A glutamate set in a loop was the only acidic residue at this binding site, a largely helical surface on a DUF2294 domain-containing protein from the Terrabacteria group. The binder was a nanobody, numbered sequentially along its chain, as was the target. All structures and changes in binding described here were computed, not measured.

Target sequence: MSKISIATEQLEKILSPKIKSIYKKQLEHQLSNISYRLFERTLVVILEGTVTPPEQLLKQSNCQQLAEQVRRAIDRIIQPQIKTTIEEAMNVKVIDFLSDTTIDTNRTAAIAIFEFHPKTDSDEK

Starting nanobody: QVQLVESGGGLVQAGGSLRLSCAASGRTFSLISMGWFRQAPGKERDIVAAIILDDDSTYYADSVKGRFTISRDNAKNTVYLQMNSLKPEDTAVYYCNAMSVKPRDGPGGVSWGQGTQVTVSS

Predicted complex (target, then binder):
């Protein structure tokens, strides 16, 4: 418990204010929660409350396909900024950034895979 | 705020055509989509067609596919709905709609025109 709590608190301190700022500046939208899991070269980010009012309107109107088209357009604005924020705040290079949103549950999952992992061998020539 | 002004409605015989126009003005730089909804008497307002402004991808309700075409003139912030092979069932008030990523551009990020009547007679 304490090891996971400590790592999560550090990620929250360095990432959450910046990611929330992206949503506030670009969408005037407030997220309800952001959760992190870091293992090896992989960071998993779960963002709660990412679905915007226009998307909710389309869902309520049985326009699922259009809601997904609108979501893709929003993600083209937002997801590159999340990737860059992770790279800068954690001083890492992200070689894969994968994300998707479940409109029905108002949740976005993002996975960042880092280029570098710790050396396990310290031998030099 | 975003303002939407519709035109082009009217009375037409079944099988005929109409072209609706919707001009957007005001704070249009945050718009993500424009499109058309319609509402017949006693029914809910339903989607007809929409266009996503960053890539021009389109959406059509099944009831209008193949008959209606949405397009835009980016230079004029204007969206058009070409309605061909009109049927009496297409009779409704047609509302221009715009969706923004920012709620300040309209309530809940959504703006509506005043509506234009389309009536298709037998």
């Amino acid at each position: 418990m304490s090891k996971i709590s400590i790592a999560t608190e550090q990620l929250e301190k360095i990432l959450s204010p910046k990611i929330k700022s992206i949503y506030k500046k670009q969408l005037e939208h407030q997220l309800s929660n952001i959760s992190y899991r870091l293992f090896e070269r992989t960071l998993v980010v779960i963002l709660e409350g990412t679905v915007t009012p226009p998307e909710q309107l389309l869902k309520q109107s049985n326009c699922q396909q259009l809601a997904e088209q609108v979501r893709r357009a929003i993600d083209r604005i937002i997801q590159p900024q999340i990737k860059t924020t992770i790279e800068e705040a954690m001083n890492v290079k992200v070689i894969d950034f994968l994300s998707d949103t479940t409109i029905d549950t108002n949740r976005t999952a993002a996975i960042a895979i880092f280029e570098f992992h710790p050396k396990t061998d310290s031998d030099e020539k | 705020q975003v303002q939407l002004v519709e035109s082009g409605g009217g009375l037409v015989q079944a099988g005929g055509s109409l072209r609706l126009s919707c001009a957007a003005s005001g704070r249009t730089f945050s718009l993500i989509s424009m499109g058309w909804f319609r509402q017949a008497p006693g029914k809910e307002r339903d989607i007809v067609a929409a266009i996503i402004l960053d890539d021009d991808s389109t959406y059509y309700a099944d009831s209008v596919k193949g008959r209606f075409t949405i397009s835009r003139d980016n230079a004029k912030n204007t969206v058009y709905l070409q309605m061909n092979s009109l049927k009496p069932e297409d009779t409704a008030v047609y509302y221009c709609n715009a969706m923004s990523v920012k709620p300040r551009d309209g309530p809940g990020g959504v703006s509506w025109g005043q509506g234009t009547q389309v009536t298709v007679s037998s």

In the starting model, the binder's CDR3 lay against target Leu27, Glu28, Pro54, Leu57 and Leu58. CDR1 and CDR2 covered the helical stretch from target Gln65 to Arg76. Each mutant was compared with the baseline, the best design up to that point, beginning with the starting nanobody.

## Mutant 1

The edits Val101→Pro and Val110→Ile replaced CDR3 residues resting on target Leu27 and on target Pro54 and Leu57, respectively. Per the model, binding moved upward, and both edits entered the baseline. Pro101 kept Leu27 and added target Thr52, Ile110 retained the valine's partners, and binder Lys102 also reached Leu27. Proline may have stiffened the loop while isoleucine filled more nonpolar space, though their contributions could not be separated.

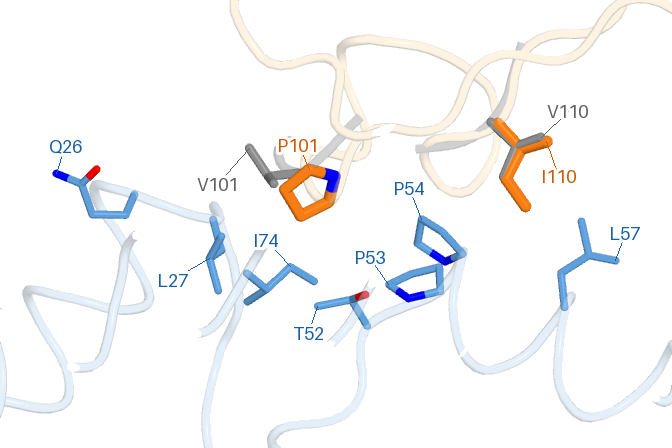
Val101→Pro and Val110→Ile near target Leu27, Thr52, Pro54 and Leu57, with old side chains gray, new ones orange and target residues blue. Dashes in these pictures mark polar contacts in a single prediction; some don't hold up in repeat predictions, and the text doesn't count them.

## Mutant 2

Met99→Ile, Lys102→Tyr and Pro103→Arg altered CDR3, where the methionine had touched target Pro54 and Leu58, the lysine Leu27 and Glu28, and the proline Glu28. The edits rendered the binder far less potent in the prediction. Ile99 added target Val70 and Tyr102 added Gln26, while Arg103 left Glu28 to meet Pro53 and hydrogen-bond to His29. Binder Ile110 lost Pro54. Removing lysine's positive charge beside Glu28 may have outweighed the new contacts.

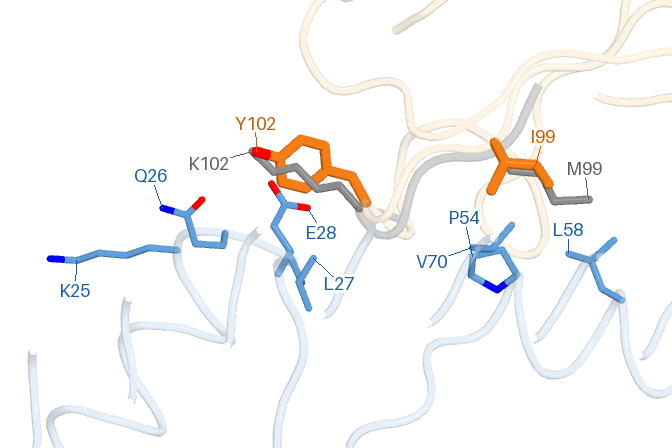
Lys102→Tyr and Met99→Ile with target Gln26, Leu27, Glu28, Pro54, Leu58 and Val70.

## Mutant 3

Thr58→Asp changed a CDR2 residue whose backbone hydrogen-bonded to target Gln69, and Gly109→Arg changed a CDR3 residue that grazed target Pro54. Together they likely made a much looser binder. The backbone bond survived and Arg109 leaned on target Pro53 and Pro54, but binder Pro101 lost target Thr52. A long, charged side chain beside the target's prolines may have displaced the loop.

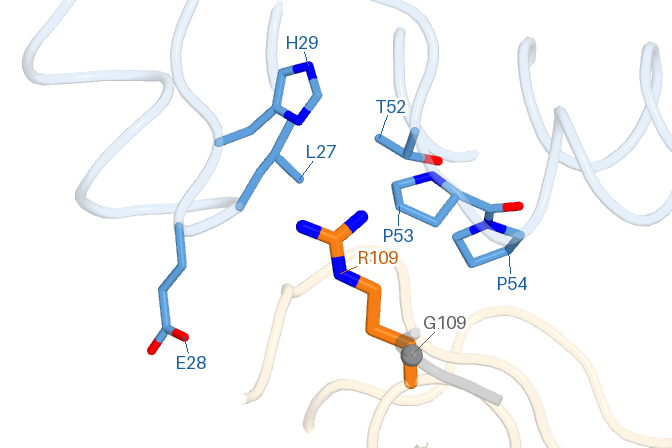
Gly109→Arg beside target Pro53 and Pro54.

## Mutant 4

Ile32→Leu, Tyr59→Arg and Gly108→Leu spanned all three CDRs. The isoleucine had contacted target Val70, the tyrosine Gln65 and Leu66, and the glycine, only faintly, Pro53 and Pro54. The mutant behaved in the model as a severely compromised binder. It could not be placed reliably on the target, so no contacts explained the result. Trading an aromatic ring for a charge beside target Leu66 was one possible cost.

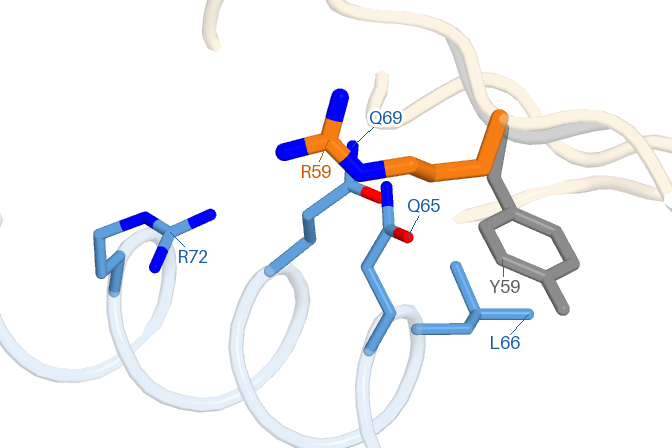
Tyr59→Arg, with the mutant laid onto the baseline's pose, near target Gln65, Leu66, Gln69 and Arg72.

## Mutant 5

Asp54→Ser replaced a CDR2 salt-bridge partner of target Arg76, and Pro103→Phe replaced a residue lying against target Glu28. Against the baseline, the mutant lost on predicted affinity. Ser54 only brushed target Ala73 and Arg76, and Phe103 found no lasting partner. Binder Arg27 formed a salt bridge with Glu28, but this apparently did not offset the missing charge pair and weaker packing.

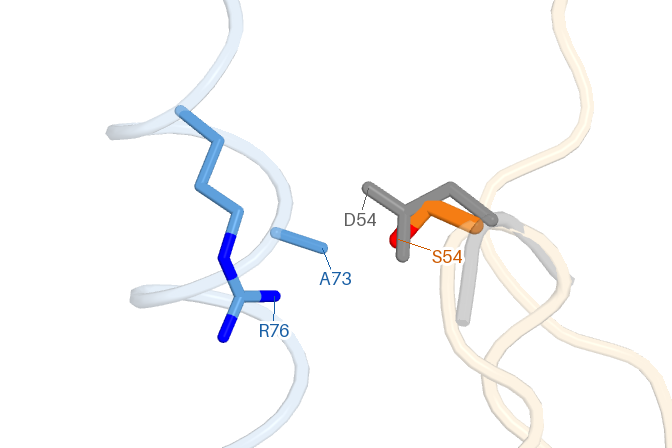
Asp54→Ser near target Ala73 and Arg76.

## Mutant 6

Asp56→Gly in CDR2 accompanied Pro103→Ala and Gly106→Ser in CDR3. Of the old residues, only the proline had steadily touched the target, at Glu28. This binder was predicted to outbind the baseline, and all three edits were kept. Ala103 made a backbone hydrogen bond to Glu28, while Gly56 and Ser106 stayed clear of the target. Binder Asp55 settled against target Arg76, although contacts with target Leu66 and Pro54 thinned. Unlike proline, alanine has a backbone NH to donate, a plausible but unisolated source of the gain.

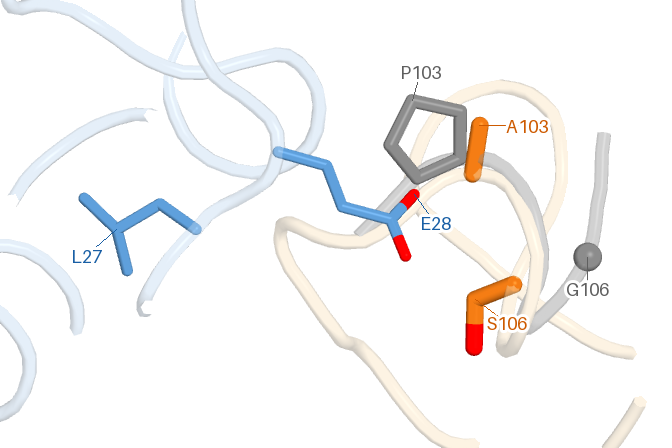
Pro103→Ala and Gly106→Ser with target Leu27 and Glu28.

## Mutant 7

Ala50→Met enlarged a CDR2 residue facing target Leu66, and Pro101→Tyr replaced the residue against target Leu27 and Thr52. Modelled binding moved sharply downward. Met50 still met Leu66, while Tyr101 kept Leu27 and exchanged Thr52 for Ile77. Despite added nonpolar contacts elsewhere, the extra bulk or the loss of proline's rigidity may have spoiled the fit.

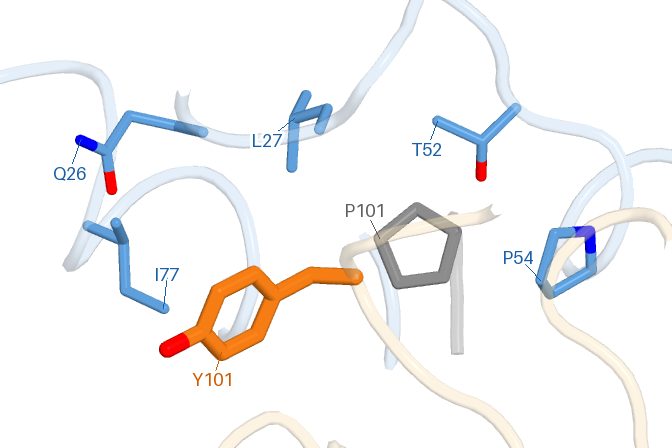
Pro101→Tyr among target Leu27, Thr52 and Ile77.

## Mutant 8

Thr58→Gln and Pro101→Met revisited the residues that had met target Gln69 and target Leu27 and Thr52, respectively. The pair rendered the binder less potent in the model. Gln58 preserved the backbone hydrogen bond. Met101 touched target Gln26, Leu27 and Ile77 but not Thr52, and binder Lys102 lost Leu27. As with tyrosine, reaching Ile77 seemed a poor substitute for proline's compact fit.

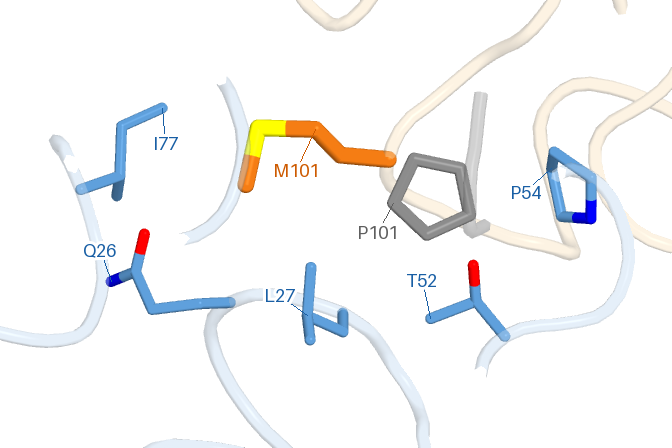
Pro101→Met among target Gln26, Leu27, Thr52 and Ile77.

## Mutant 9

Ile32→Pro, Asp55→Ala and Ser100→Thr changed a residue resting on target Val70 and Ile74, a salt-bridge partner of target Arg76, and a residue skimming target Pro54. The result was likely a far looser binder. The model found no dependable binding arrangement. Losing a hydrophobic anchor and a charge pair together could account for this, though neither loss was examined alone.

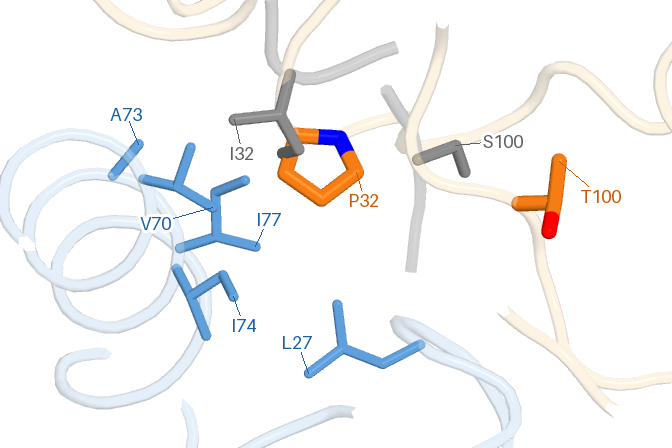
Ile32→Pro and Ser100→Thr with target Leu27, Val70, Ala73, Ile74 and Ile77.

## Mutant 10

Ala103→Leu, Gly109→Arg and Ile110→Thr all fell in CDR3. The alanine had hydrogen-bonded to target Glu28, the glycine had grazed Pro53 and Pro54, and the isoleucine had covered Leu57. The mutant behaved computationally as a compromised binder. Arg109 again lay against the prolines, but Leu103 lost Glu28 and Thr110 scarcely reached Leu57. Binder Ile32 also lost target Ile74. The smaller, polar threonine was probably a poor partner for leucine.

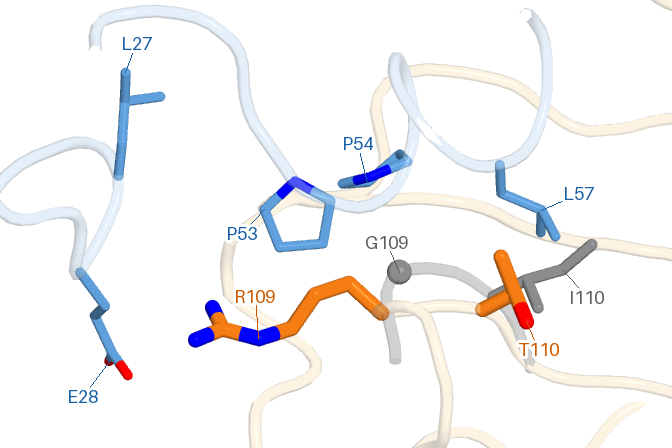
Gly109→Arg and Ile110→Thr near target Pro53, Pro54 and Leu57.

## Mutant 11

Pro101→Val, Lys102→Arg and Ala103→Lys rewrote a stretch that had contacted target Gln26, Leu27, Glu28 and Thr52. The mutant lost to the baseline on computed affinity. Val101 held only Leu27, and Arg102 gave up lysine's contacts for a hydrogen bond to the backbone of target Lys25. Lys103 touched Glu28 and Pro53 without alanine's backbone bond. Extra positive charge near Glu28 apparently could not replace the earlier loop geometry.

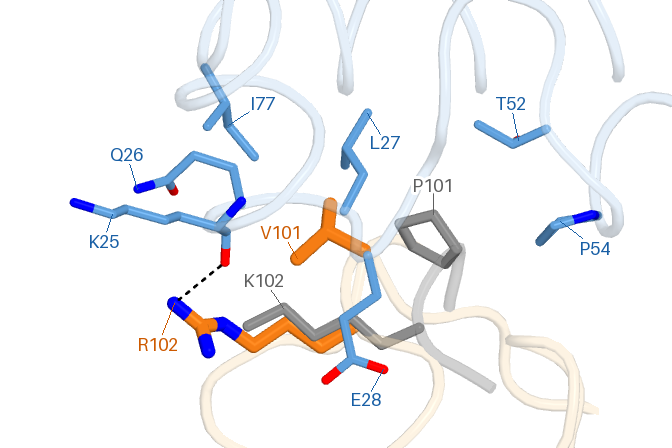
Lys102→Arg and Pro101→Val with target Lys25, Gln26, Leu27, Glu28 and Thr52.

## Mutant 12

Ser100→Tyr and Gly108→Tyr put aromatic rings at CDR3 positions that had lightly touched target Pro54 and target Pro53 and Leu57, respectively. This binder was predicted to underperform the baseline by a wide margin. Tyr100 made no stable contact, Tyr108 only grazed Pro54, and binder Arg104 no longer lay snugly against target Glu28. The rings may have distorted the loop while burying little surface.

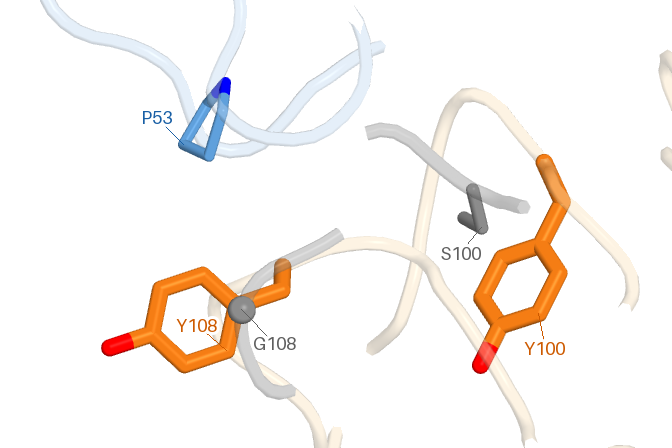
Gly108→Tyr and Ser100→Tyr with target Pro53.

## Mutant 13

Phe29→Ser and Ser30→Gly shrank two CDR1 residues, neither of which had steadily contacted the target. Per the model, binding moved upward, and both edits joined the baseline. The new residues also stayed off the target, but nearby binder Arg27 gained a salt bridge with target Glu28, while binder Lys102 lost target Gln26. A more flexible CDR1 may have helped the arginine into place, although the same bridge had not rescued mutant 5.

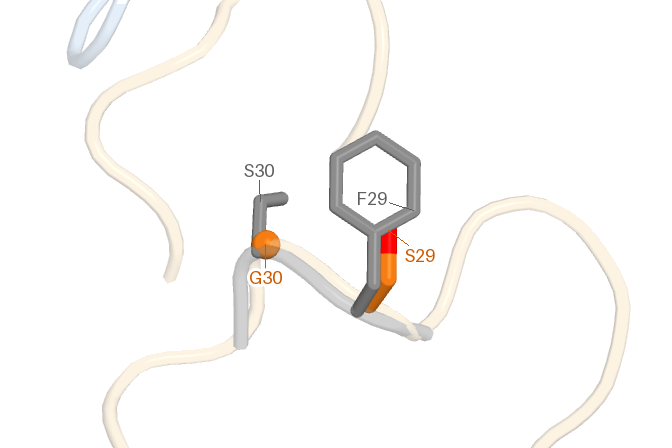
Phe29→Ser and Ser30→Gly, with no target residue close enough to be drawn.

## Mutant 14

Gly108→Leu, Gly109→Asp and Ile110→Met replaced two glycines at the fringe of target Pro53, Pro54 and Leu57, and the isoleucine resting on Leu57. The edits rendered the binder far less potent in the prediction. Leu108 met target Thr52 and Pro54 and formed a backbone hydrogen bond with Leu27. Asp109 skimmed Pro54, and Met110 added target Leu58. However, binder Arg27 lost its salt bridge, binder Ile32 left target Val70 and Ile74, and binder Asp105 approached the like-charged Glu28. The local gains seemed to come at the expense of the wider interface.

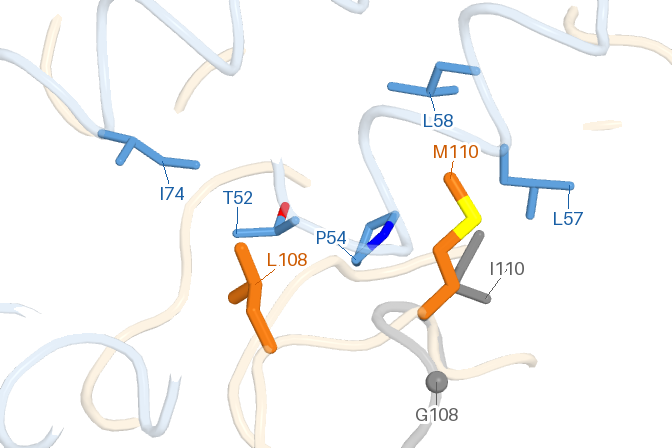
Gly108→Leu and Ile110→Met, with the baseline laid onto the mutant's pose, near target Thr52, Pro54, Leu57 and Leu58.

## Mutant 15

Tyr59→Thr shortened a residue covering target Gln65 and Leu66, and Lys102→Ser shortened one lying along target Leu27 and Glu28. These edits likely made a looser binder. Thr59 hydrogen-bonded to target Gln69 and Ser102 to Glu28, but each lost its leucine contact. Binder Ala103 and Arg104 also lost their backbone bonds to Glu28. The new polar contacts probably did not repay these losses.

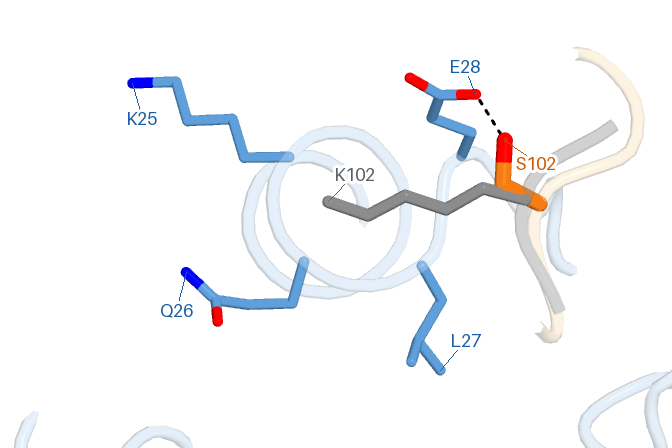
Lys102→Ser with target Leu27 and Glu28.

## The final design and the target's preferences

Mutant 13 was the best design overall, predicted to bind far better than the start, with a confidently modelled interface. It carried Phe29→Ser, Ser30→Gly, Asp56→Gly, Val101→Pro, Pro103→Ala, Gly106→Ser and Val110→Ile.

Final sequence: QVQLVESGGGLVQAGGSLRLSCAASGRTSGLISMGWFRQAPGKERDIVAAIILDDGSTYYADSVKGRFTISRDNAKNTVYLQMNSLKPEDTAVYYCNAMSPKARDSPGGISWGQGTQVTVSS

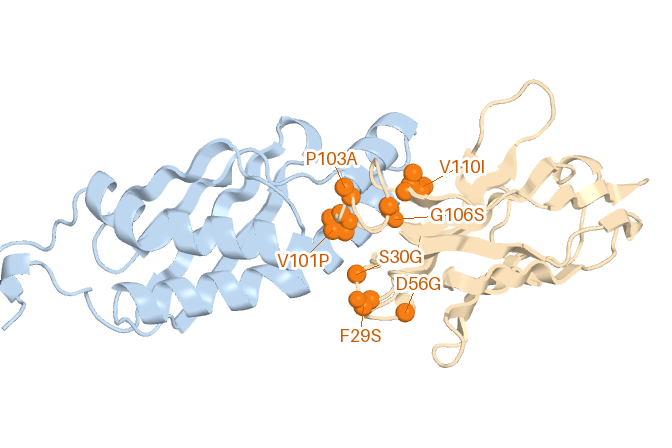
The final complex, with the target pale blue, the binder pale orange and side chains that differ from the start as orange spheres.

Because edits always came in groups, preferences at single positions remained inferences. The predictions favored surrounding target Glu28 with positive side chains from binder Arg27, Lys102 and Arg104, and with backbone hydrogen bonds from a small Ala103 and from Arg104. At target Arg76, they favored keeping the acidic binder residues Asp54 and Asp55.

Between these charges, the favored designs had closely fitted nonpolar contacts. Binder Pro101 met target Leu27 and Thr52, Ile110 met Leu57, and Met99 met Pro54 and Leu58. Binder Ile32 and Ile52 shared target Val70, while binder Ala50 and Tyr59 covered target Leu66.

The predictions disfavored mutants that put larger side chains at binder positions 100, 101 or 103, replaced Gly108 or Gly109, or removed a charge partner of target Glu28 or Arg76. New contacts seldom helped when they disturbed the existing fit.